Aromatic side chains on a protein's surface pose a problem of fit: a binder has to cover their broad, water-shy faces while also satisfying the polar and charged groups beside them. The site here, on an MmcQ/YjbR family DNA-binding protein from Caulobacter, has this mixed character, and the binder is a nanobody. All structures are models, and it is computation, not experiment, that decides whether a replacement strengthens binding, weakens it or leaves it alone.

Target sequence: MTEAELRALALSLPETLEVPHFPTASFRVRGKIYLTIGEGRDDTPAVLRLPAHIQEAVLQSDADTAESVGGYWGRMGWTRFFIERMENEKLADLVRLAWRQVAPKKLISGGAG

Starting nanobody: QVQLVETGGGLVQAGGSLRLSCAASGRTSGLLLMAWFRQAPGTEREFVALISKGGIAKYADSVKGRFVISRDNDKNMAYLQMNSLKSEDTAIYYCGAVEYWASDDYGRLGRWDYWGQGTQVTVSS

Predicted complex (target, then binder):
């Protein structure tokens, strides 16, 4: 998935806003960040907040395309992805999952149909 | 793993200048932010300045206009140029660094991944 495709996917999710978050672009629902795109690494890195059990599974199964950011944020589920190395539909599912971590329950229940 | 080592501290007269350096070693290619904090005796460690890998800087109000942070990514160095020094700038200055940051509050000490040992700056009247 390209950076442009990832940005478009995030902006398609309910109430997602792109907000500058120096030094990165952040994608937020009601101020809560679930995705950042930009600085840090050279291979177009994106960082998603994932539930702990999902982060653990991804780090085991996709070690060549995903890594914990380390430190405090890594312990809180923030996971870096090399988005052009990962299969598109898998990354898209993870983006939607990260969005669900910050989305109001009303938006999640209304979308479950 | 990253190690940070500060140098450049010392004794300087009020109104003088001093330049601090922070050398990062280890897995430094992933460092997003480098920062300077300071701690005077009997106080909490406080934010001074930070700089992103792309060169965007932020400063505490107390040092804005007097201190300049800069960064050399090729040498894995951060610098703090301190001008117009005052006695209240006397402190141990610490270099901090992180690989990632997802908050608007940079003063949360426990969320920084790496710290140096500190270098003493003393400003005499």
């Amino acid at each position: 998935m390209t950076e442009a495709e990832l940005r478009a996917l995030a902006l398609s999710l309910p109430e997602t806003l792109e907000v500058p978050h120096f030094p990165t672009a952040s994608f937020r629902v009601r101020g809560k960040i679930y995705l950042t795109i930009g600085e840090g690494r050279d291979d177009t890195p994106a960082v998603l907040r994932l539930p702990a059990h999902i982060q653990e599974a991804v780090l085991q199964s996709d070690a060549d395309t995903a890594e914990s950011v380390g430190g405090y944020w890594g312990r809180m589920g923030w996971t870096r992805f090399f988005i052009e190395r990962m299969e598109n539909e898998k990354l898209a599912d993870l983006v939607r999952l990260a969005w669900r971590q910050v989305a109001p329950k009303k938006l999640i229940s209304g979308g479950a149909g | 793993q990253v190690q940070l080592v500060e140098t450049g501290g010392g004794l300087v007269q009020a109104g003088g200048s001093l330049r601090l350096s922070c050398a990062a070693s280890g897995r430094t290619s992933g460092l997003l932010l480098m920062a300077w904090f300071r701690q005077a005796p009997g106080t909490e460690r406080e934010f001074v300045a930070l700089i992103s890998k792309g060169g965007i800087a932020k400063y505490a109000d107390s040092v804005k206009g007097r201190f300049v942070i800069s960064r050399d990514n090729d040498k894995n160095m951060a610098y703090l140029q301190m001008n117009s020094l005052k006695s209240e700038d006397t402190a141990i200055y610490y270099c901090g660094a992180v690989e990632y940051w997802a908050s608007d509050d940079y003063g949360r000490l426990g969320r920084w991944d790496y710290w140096g040992q500190g270098t003493q700056v003393t400003v005499s009247s």

Residues are numbered sequentially along each chain, not by an antibody scheme. At the start, the nanobody's CDR1 and CDR2 loops lie against target loop residues F22 and P23. CDR3 reaches the target's helical Y72 and W73 and strand residues including H21, R28, T36 and W78. Every replacement is in the nanobody, and each trial is compared with the parent, the best design so far.

The first trial, G54T with D104E, is predicted to be harmless but no improvement, so the parent stays. In CDR2, T54 only grazes the target's E39. In CDR3, the longer E104 keeps the salt bridge to target R28 but loses the hydrogen bond to H21, suggesting that the charge pair matters more.

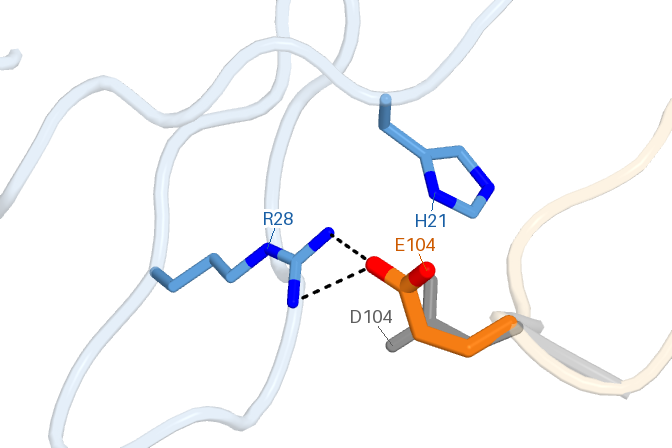
D104E near target H21 and R28, with the old side chain gray, the new one orange and target residues blue. Dashes in these pictures mark polar contacts in a single prediction; the text counts only contacts that most of the models share.

Y100V with R111K, both in CDR3, comes out behind in the prediction. Valine still touches the target's V47, V69, W73 and W78, but has no hydroxyl to hydrogen-bond with T36. K111 keeps arginine's packing on target Y72 and W73 and adds a backbone hydrogen bond. The missing hydroxyl is a plausible cause, though the pair cannot be separated.

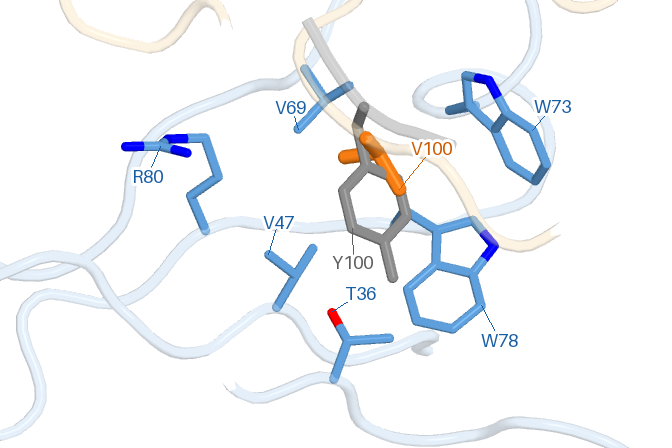
Y100V among target T36, V47, V69, W73 and W78.

G30E with K58P ranks far worse, and the model cannot place the nanobody reliably. In the parent, G30 of CDR1 brushes target R41, and K58 of CDR2 rests on F22. Proline might distort the local backbone, but without a trustworthy structure that is a guess.

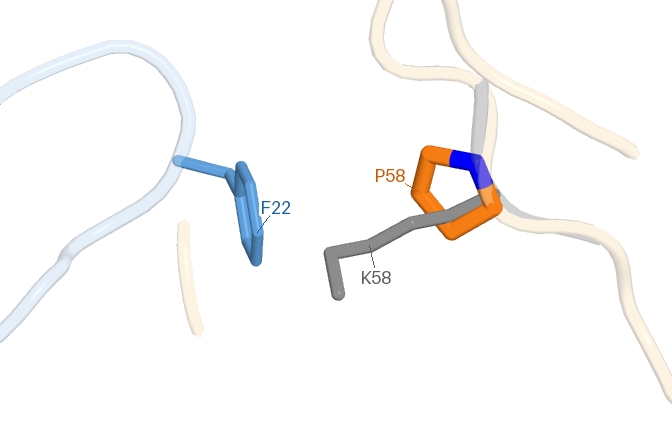
K58P beside target F22, with the variant superimposed on the parent's pose.

S103D with G110S, both in CDR3, is a predicted gain and becomes the parent. Aspartate lies against target W73 as serine did, while position 110 loses its faint touch on Y72. These contacts do not explain the improvement.

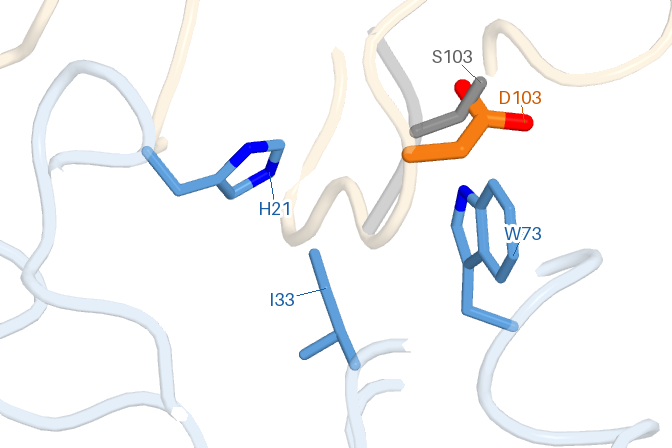
S103D near target H21, I33 and W73.

A102P, alone, is predicted to destabilize the complex. Proline packs on target W73 and W78 like alanine, but its CDR3 neighbors suffer: Y100 and W101 stop packing on W73, and Y100 loses its backbone hydrogen bond there. The rigid ring probably reshapes the loop in this parent.

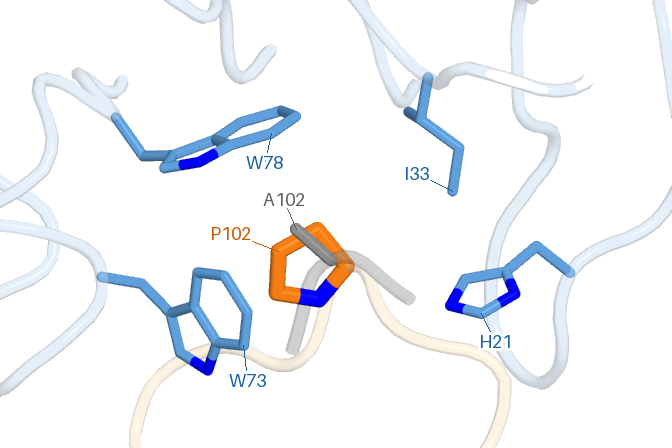
A102P beside target W73 and W78.

R111N with D113V produces a large predicted loss. N111 still lies on target Y72 and W73 but lacks the hydrogen bond that R111 makes to Y72 in this parent. V113 removes a charge from CDR3 and grazes only G71, where aspartate also reached Y72. Y100 again loses its backbone bond to W73.

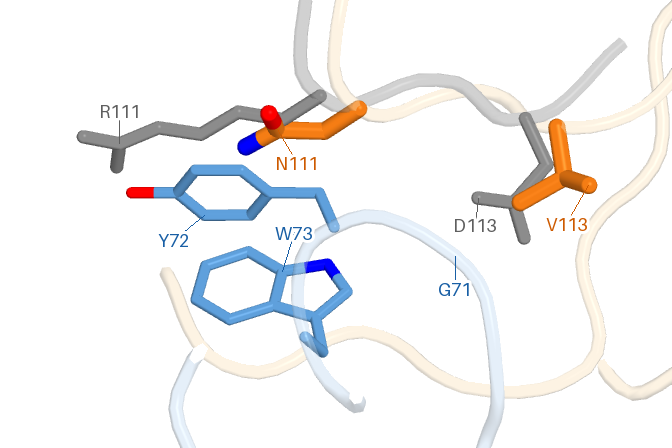
R111N and D113V near target G71, Y72 and W73.

R111A is predicted to be helpful and is carried forward. Alanine also gives up the hydrogen bond to target Y72, so that loss alone is unlikely to explain the previous trial. It keeps the packing on Y72 and W73, while the nanobody's R108 settles on Y72 and Y106 on F22, although D104 loses its bond to H21. A small side chain may let the surrounding loop fit better.

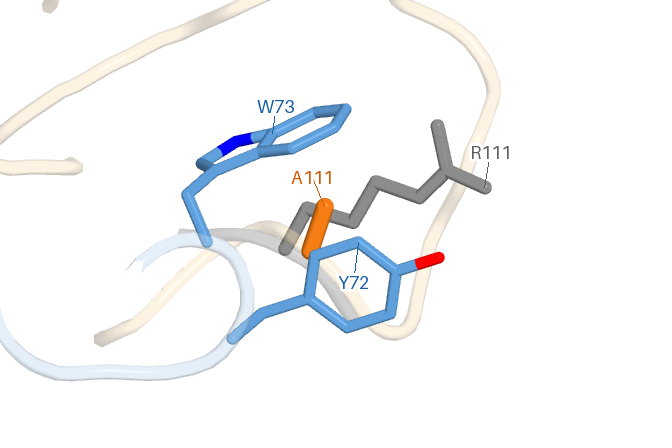
R111A against target Y72 and W73.

L32R with Y106R is predicted to be very harmful. In CDR1, leucine's packing on target P23 gives way to a positive charge near the target's R80, which probably repels it. In CDR3, R106 hydrogen-bonds to the backbone of F22 but no longer packs on it as tyrosine did. Either change could be costly.

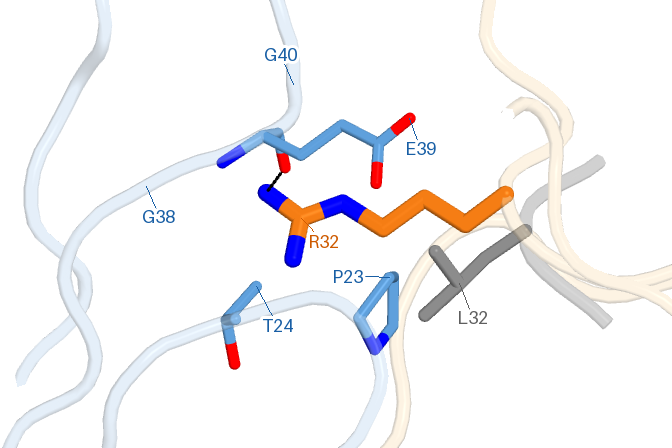
L32R near target P23, T24 and E39.

S52R, in CDR2, leaves predicted binding about unchanged and is not kept. Serine packs only on target F22, whereas arginine spans H21, F22 and P23 and bonds to the H21 backbone. However, the nanobody's L33 and L50 leave F22, and W101 loses its backbone bond to H21. The new contacts seem merely to displace old ones.

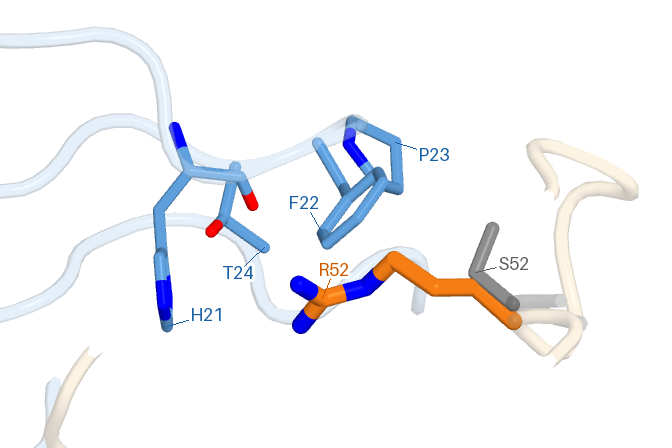
S52R alongside target H21, F22 and P23.

L32E with A102P comes out ahead in the prediction, giving a new parent. E32 still packs on target P23, and its negative charge may suit the nearby R80, though no salt bridge appears. P102 stays on W73 and W78 and Y100 again loses its hold on W73, but now the nanobody's D113 packs on G71 and bonds to the Y72 backbone. Proline ranked worse on its own, so either E32 outweighs it or the changed background, which now includes A111, accommodates it.

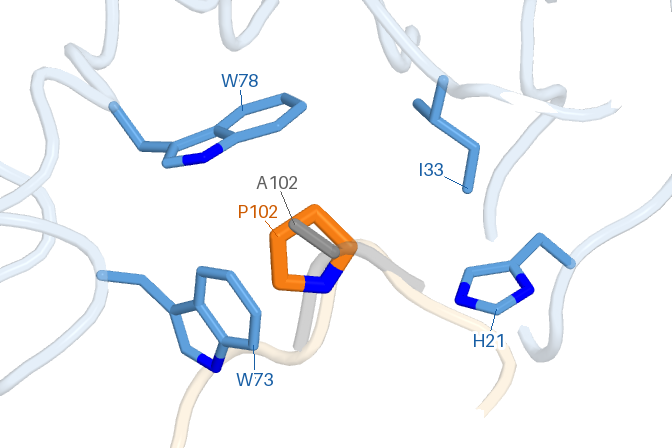
A102P near target H21, W73 and W78.

P102A with D103S, restoring both starting residues, ranks worse. Each keeps its own packing on the target, and Y100 recovers its contacts with W73, but the nanobody's R108 leaves that ring. Restoring Y100's backbone bond is therefore no guarantee of a better prediction.

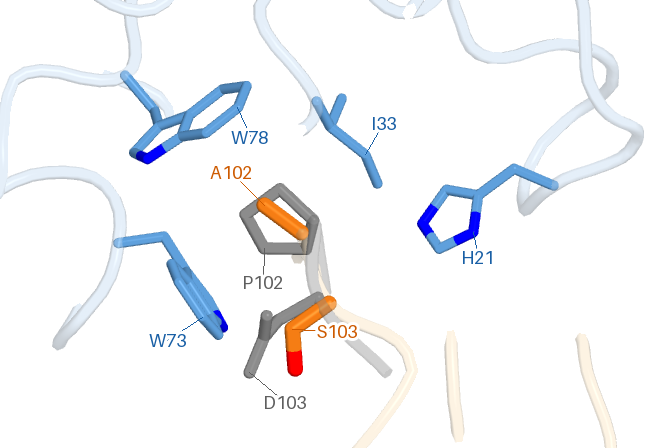
P102A and D103S near target W73 and W78.

P102A with Y106K falls far behind in the prediction. A102 packs as before, and R108 again leaves target W73. Lysine only skims H21 and F22, where tyrosine lay firmly on F22. A flexible, charged chain is probably a poor substitute for that ring, though the reversion may contribute.

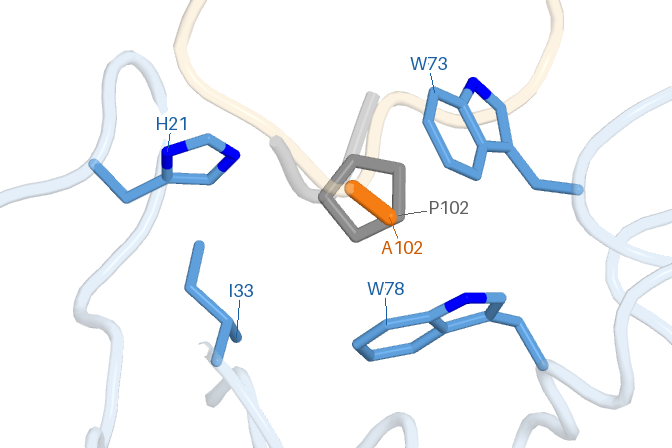
P102A beside target W73 and W78.

E32S with L33D, both in CDR1, is predicted to destabilize the complex severely. The old side chains packed on target P23 and F22, respectively, and neither new one makes a lasting contact. The nanobody's S52, K58 and Y106 also come off F22. Short polar groups here apparently undo the whole cluster around it.

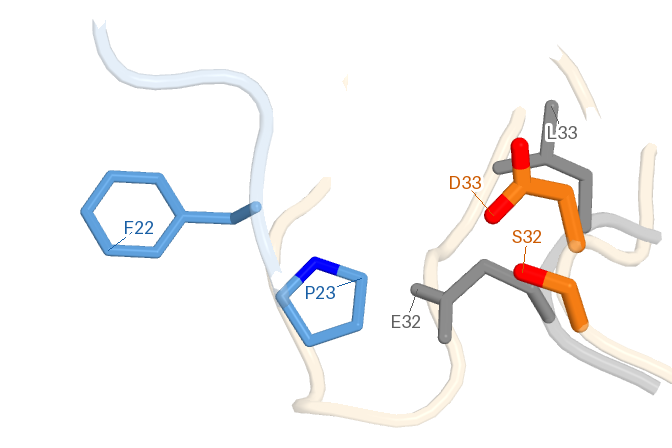
E32S and L33D near target F22 and P23.

P102V with Y106F is a large predicted loss. Valine keeps proline's packing and also reaches the target's I33, and phenylalanine still lies on F22. Yet the nanobody's W101 loses its backbone bond to H21, and D113 stops packing on G71. Branched valine may crowd the loop, or the tyrosine hydroxyl may matter in a way the contacts do not show.

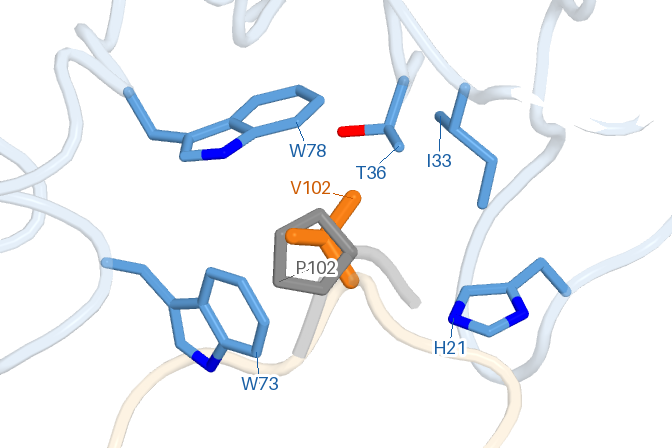
P102V among target I33, W73 and W78.

E32D with Y100R ranks much worse. The shorter D32 leaves target P23 and only brushes E39 and G40. R100 keeps the hydrogen bond to T36 and adds others to the G38 and E39 backbone, but abandons W78 and brings positive charge close to R80. Extra hydrogen bonds do not appear to repay the lost packing and likely repulsion.

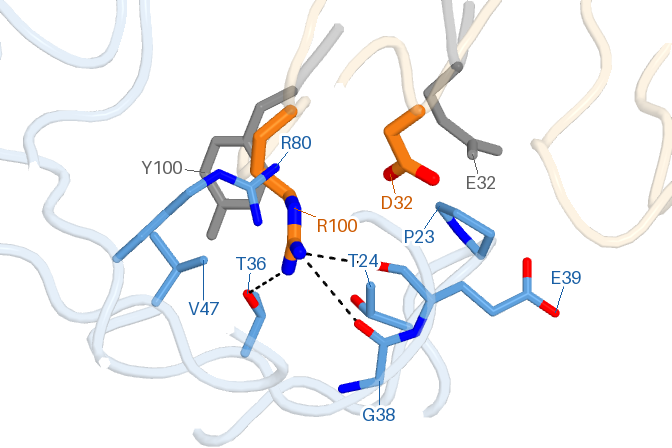
Y100R and E32D near target P23, T36, E39 and R80.

L33I is predicted to be harmful. Both side chains pack on target F22, so the contacts offer no explanation. Isoleucine branches closer to the backbone and may simply fit less well.

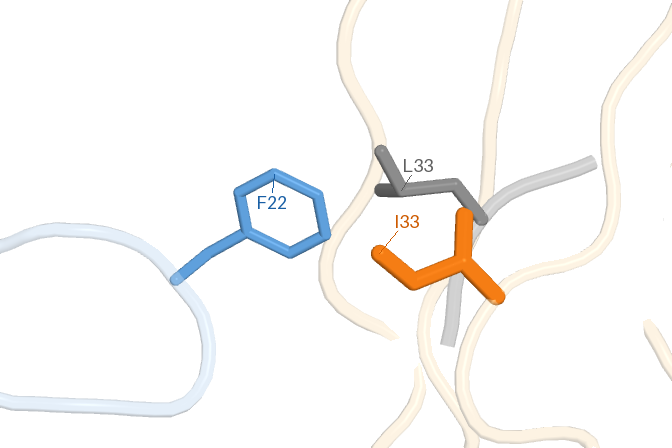
L33I against target F22.

Y100R with A111Y comes out far behind in the prediction, with no dependable binding geometry. The pair removes the tyrosine that bonds to target T36 and puts a bulky ring where alanine sat against Y72 and W73. Neither replacement can be blamed separately.

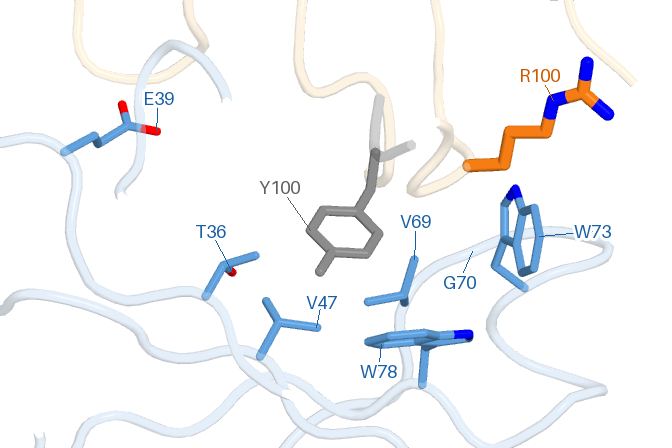
Y100R near target T36, V47, V69 and W78.

The best design carries L32E, A102P, S103D, G110S and R111A. It ranks far better than the start, and its interface is predicted with confidence.

Final nanobody: QVQLVETGGGLVQAGGSLRLSCAASGRTSGLELMAWFRQAPGTEREFVALISKGGIAKYADSVKGRFVISRDNDKNMAYLQMNSLKSEDTAIYYCGAVEYWPDDDYGRLSAWDYWGQGTQVTVSS

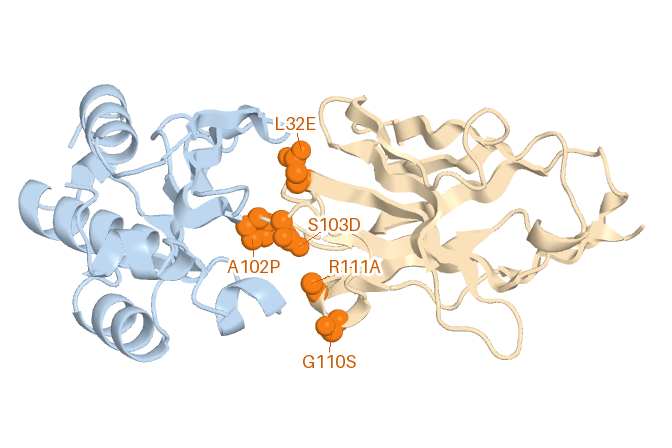
The final complex, with the target pale blue, the nanobody pale orange and side chains that differ from the start as orange spheres.

The predictions favor a binder that covers two aromatic patches. Around target F22, they favor leucine at nanobody position 33 and tyrosine at 106, supported by L50, S52, I56 and K58, with glutamate at 32 lying along P23. Against target Y72, W73 and W78, they favor a small alanine at 111, with W101, D103, R108 and, in this background, proline at 102. Tyrosine at 100 supplies both a ring for the target's V47, V69 and W78 and a hydroxyl for T36. An acid at 104 pairs with target R28, and D113 bonds to the Y72 backbone.

The predictions argue against positive charge at 32 or 100, near target R80, against short polar residues in CDR1's contact positions, and against trading ring packing for extra hydrogen bonds. Most of these warnings come from paired replacements, so they are less certain for any single residue.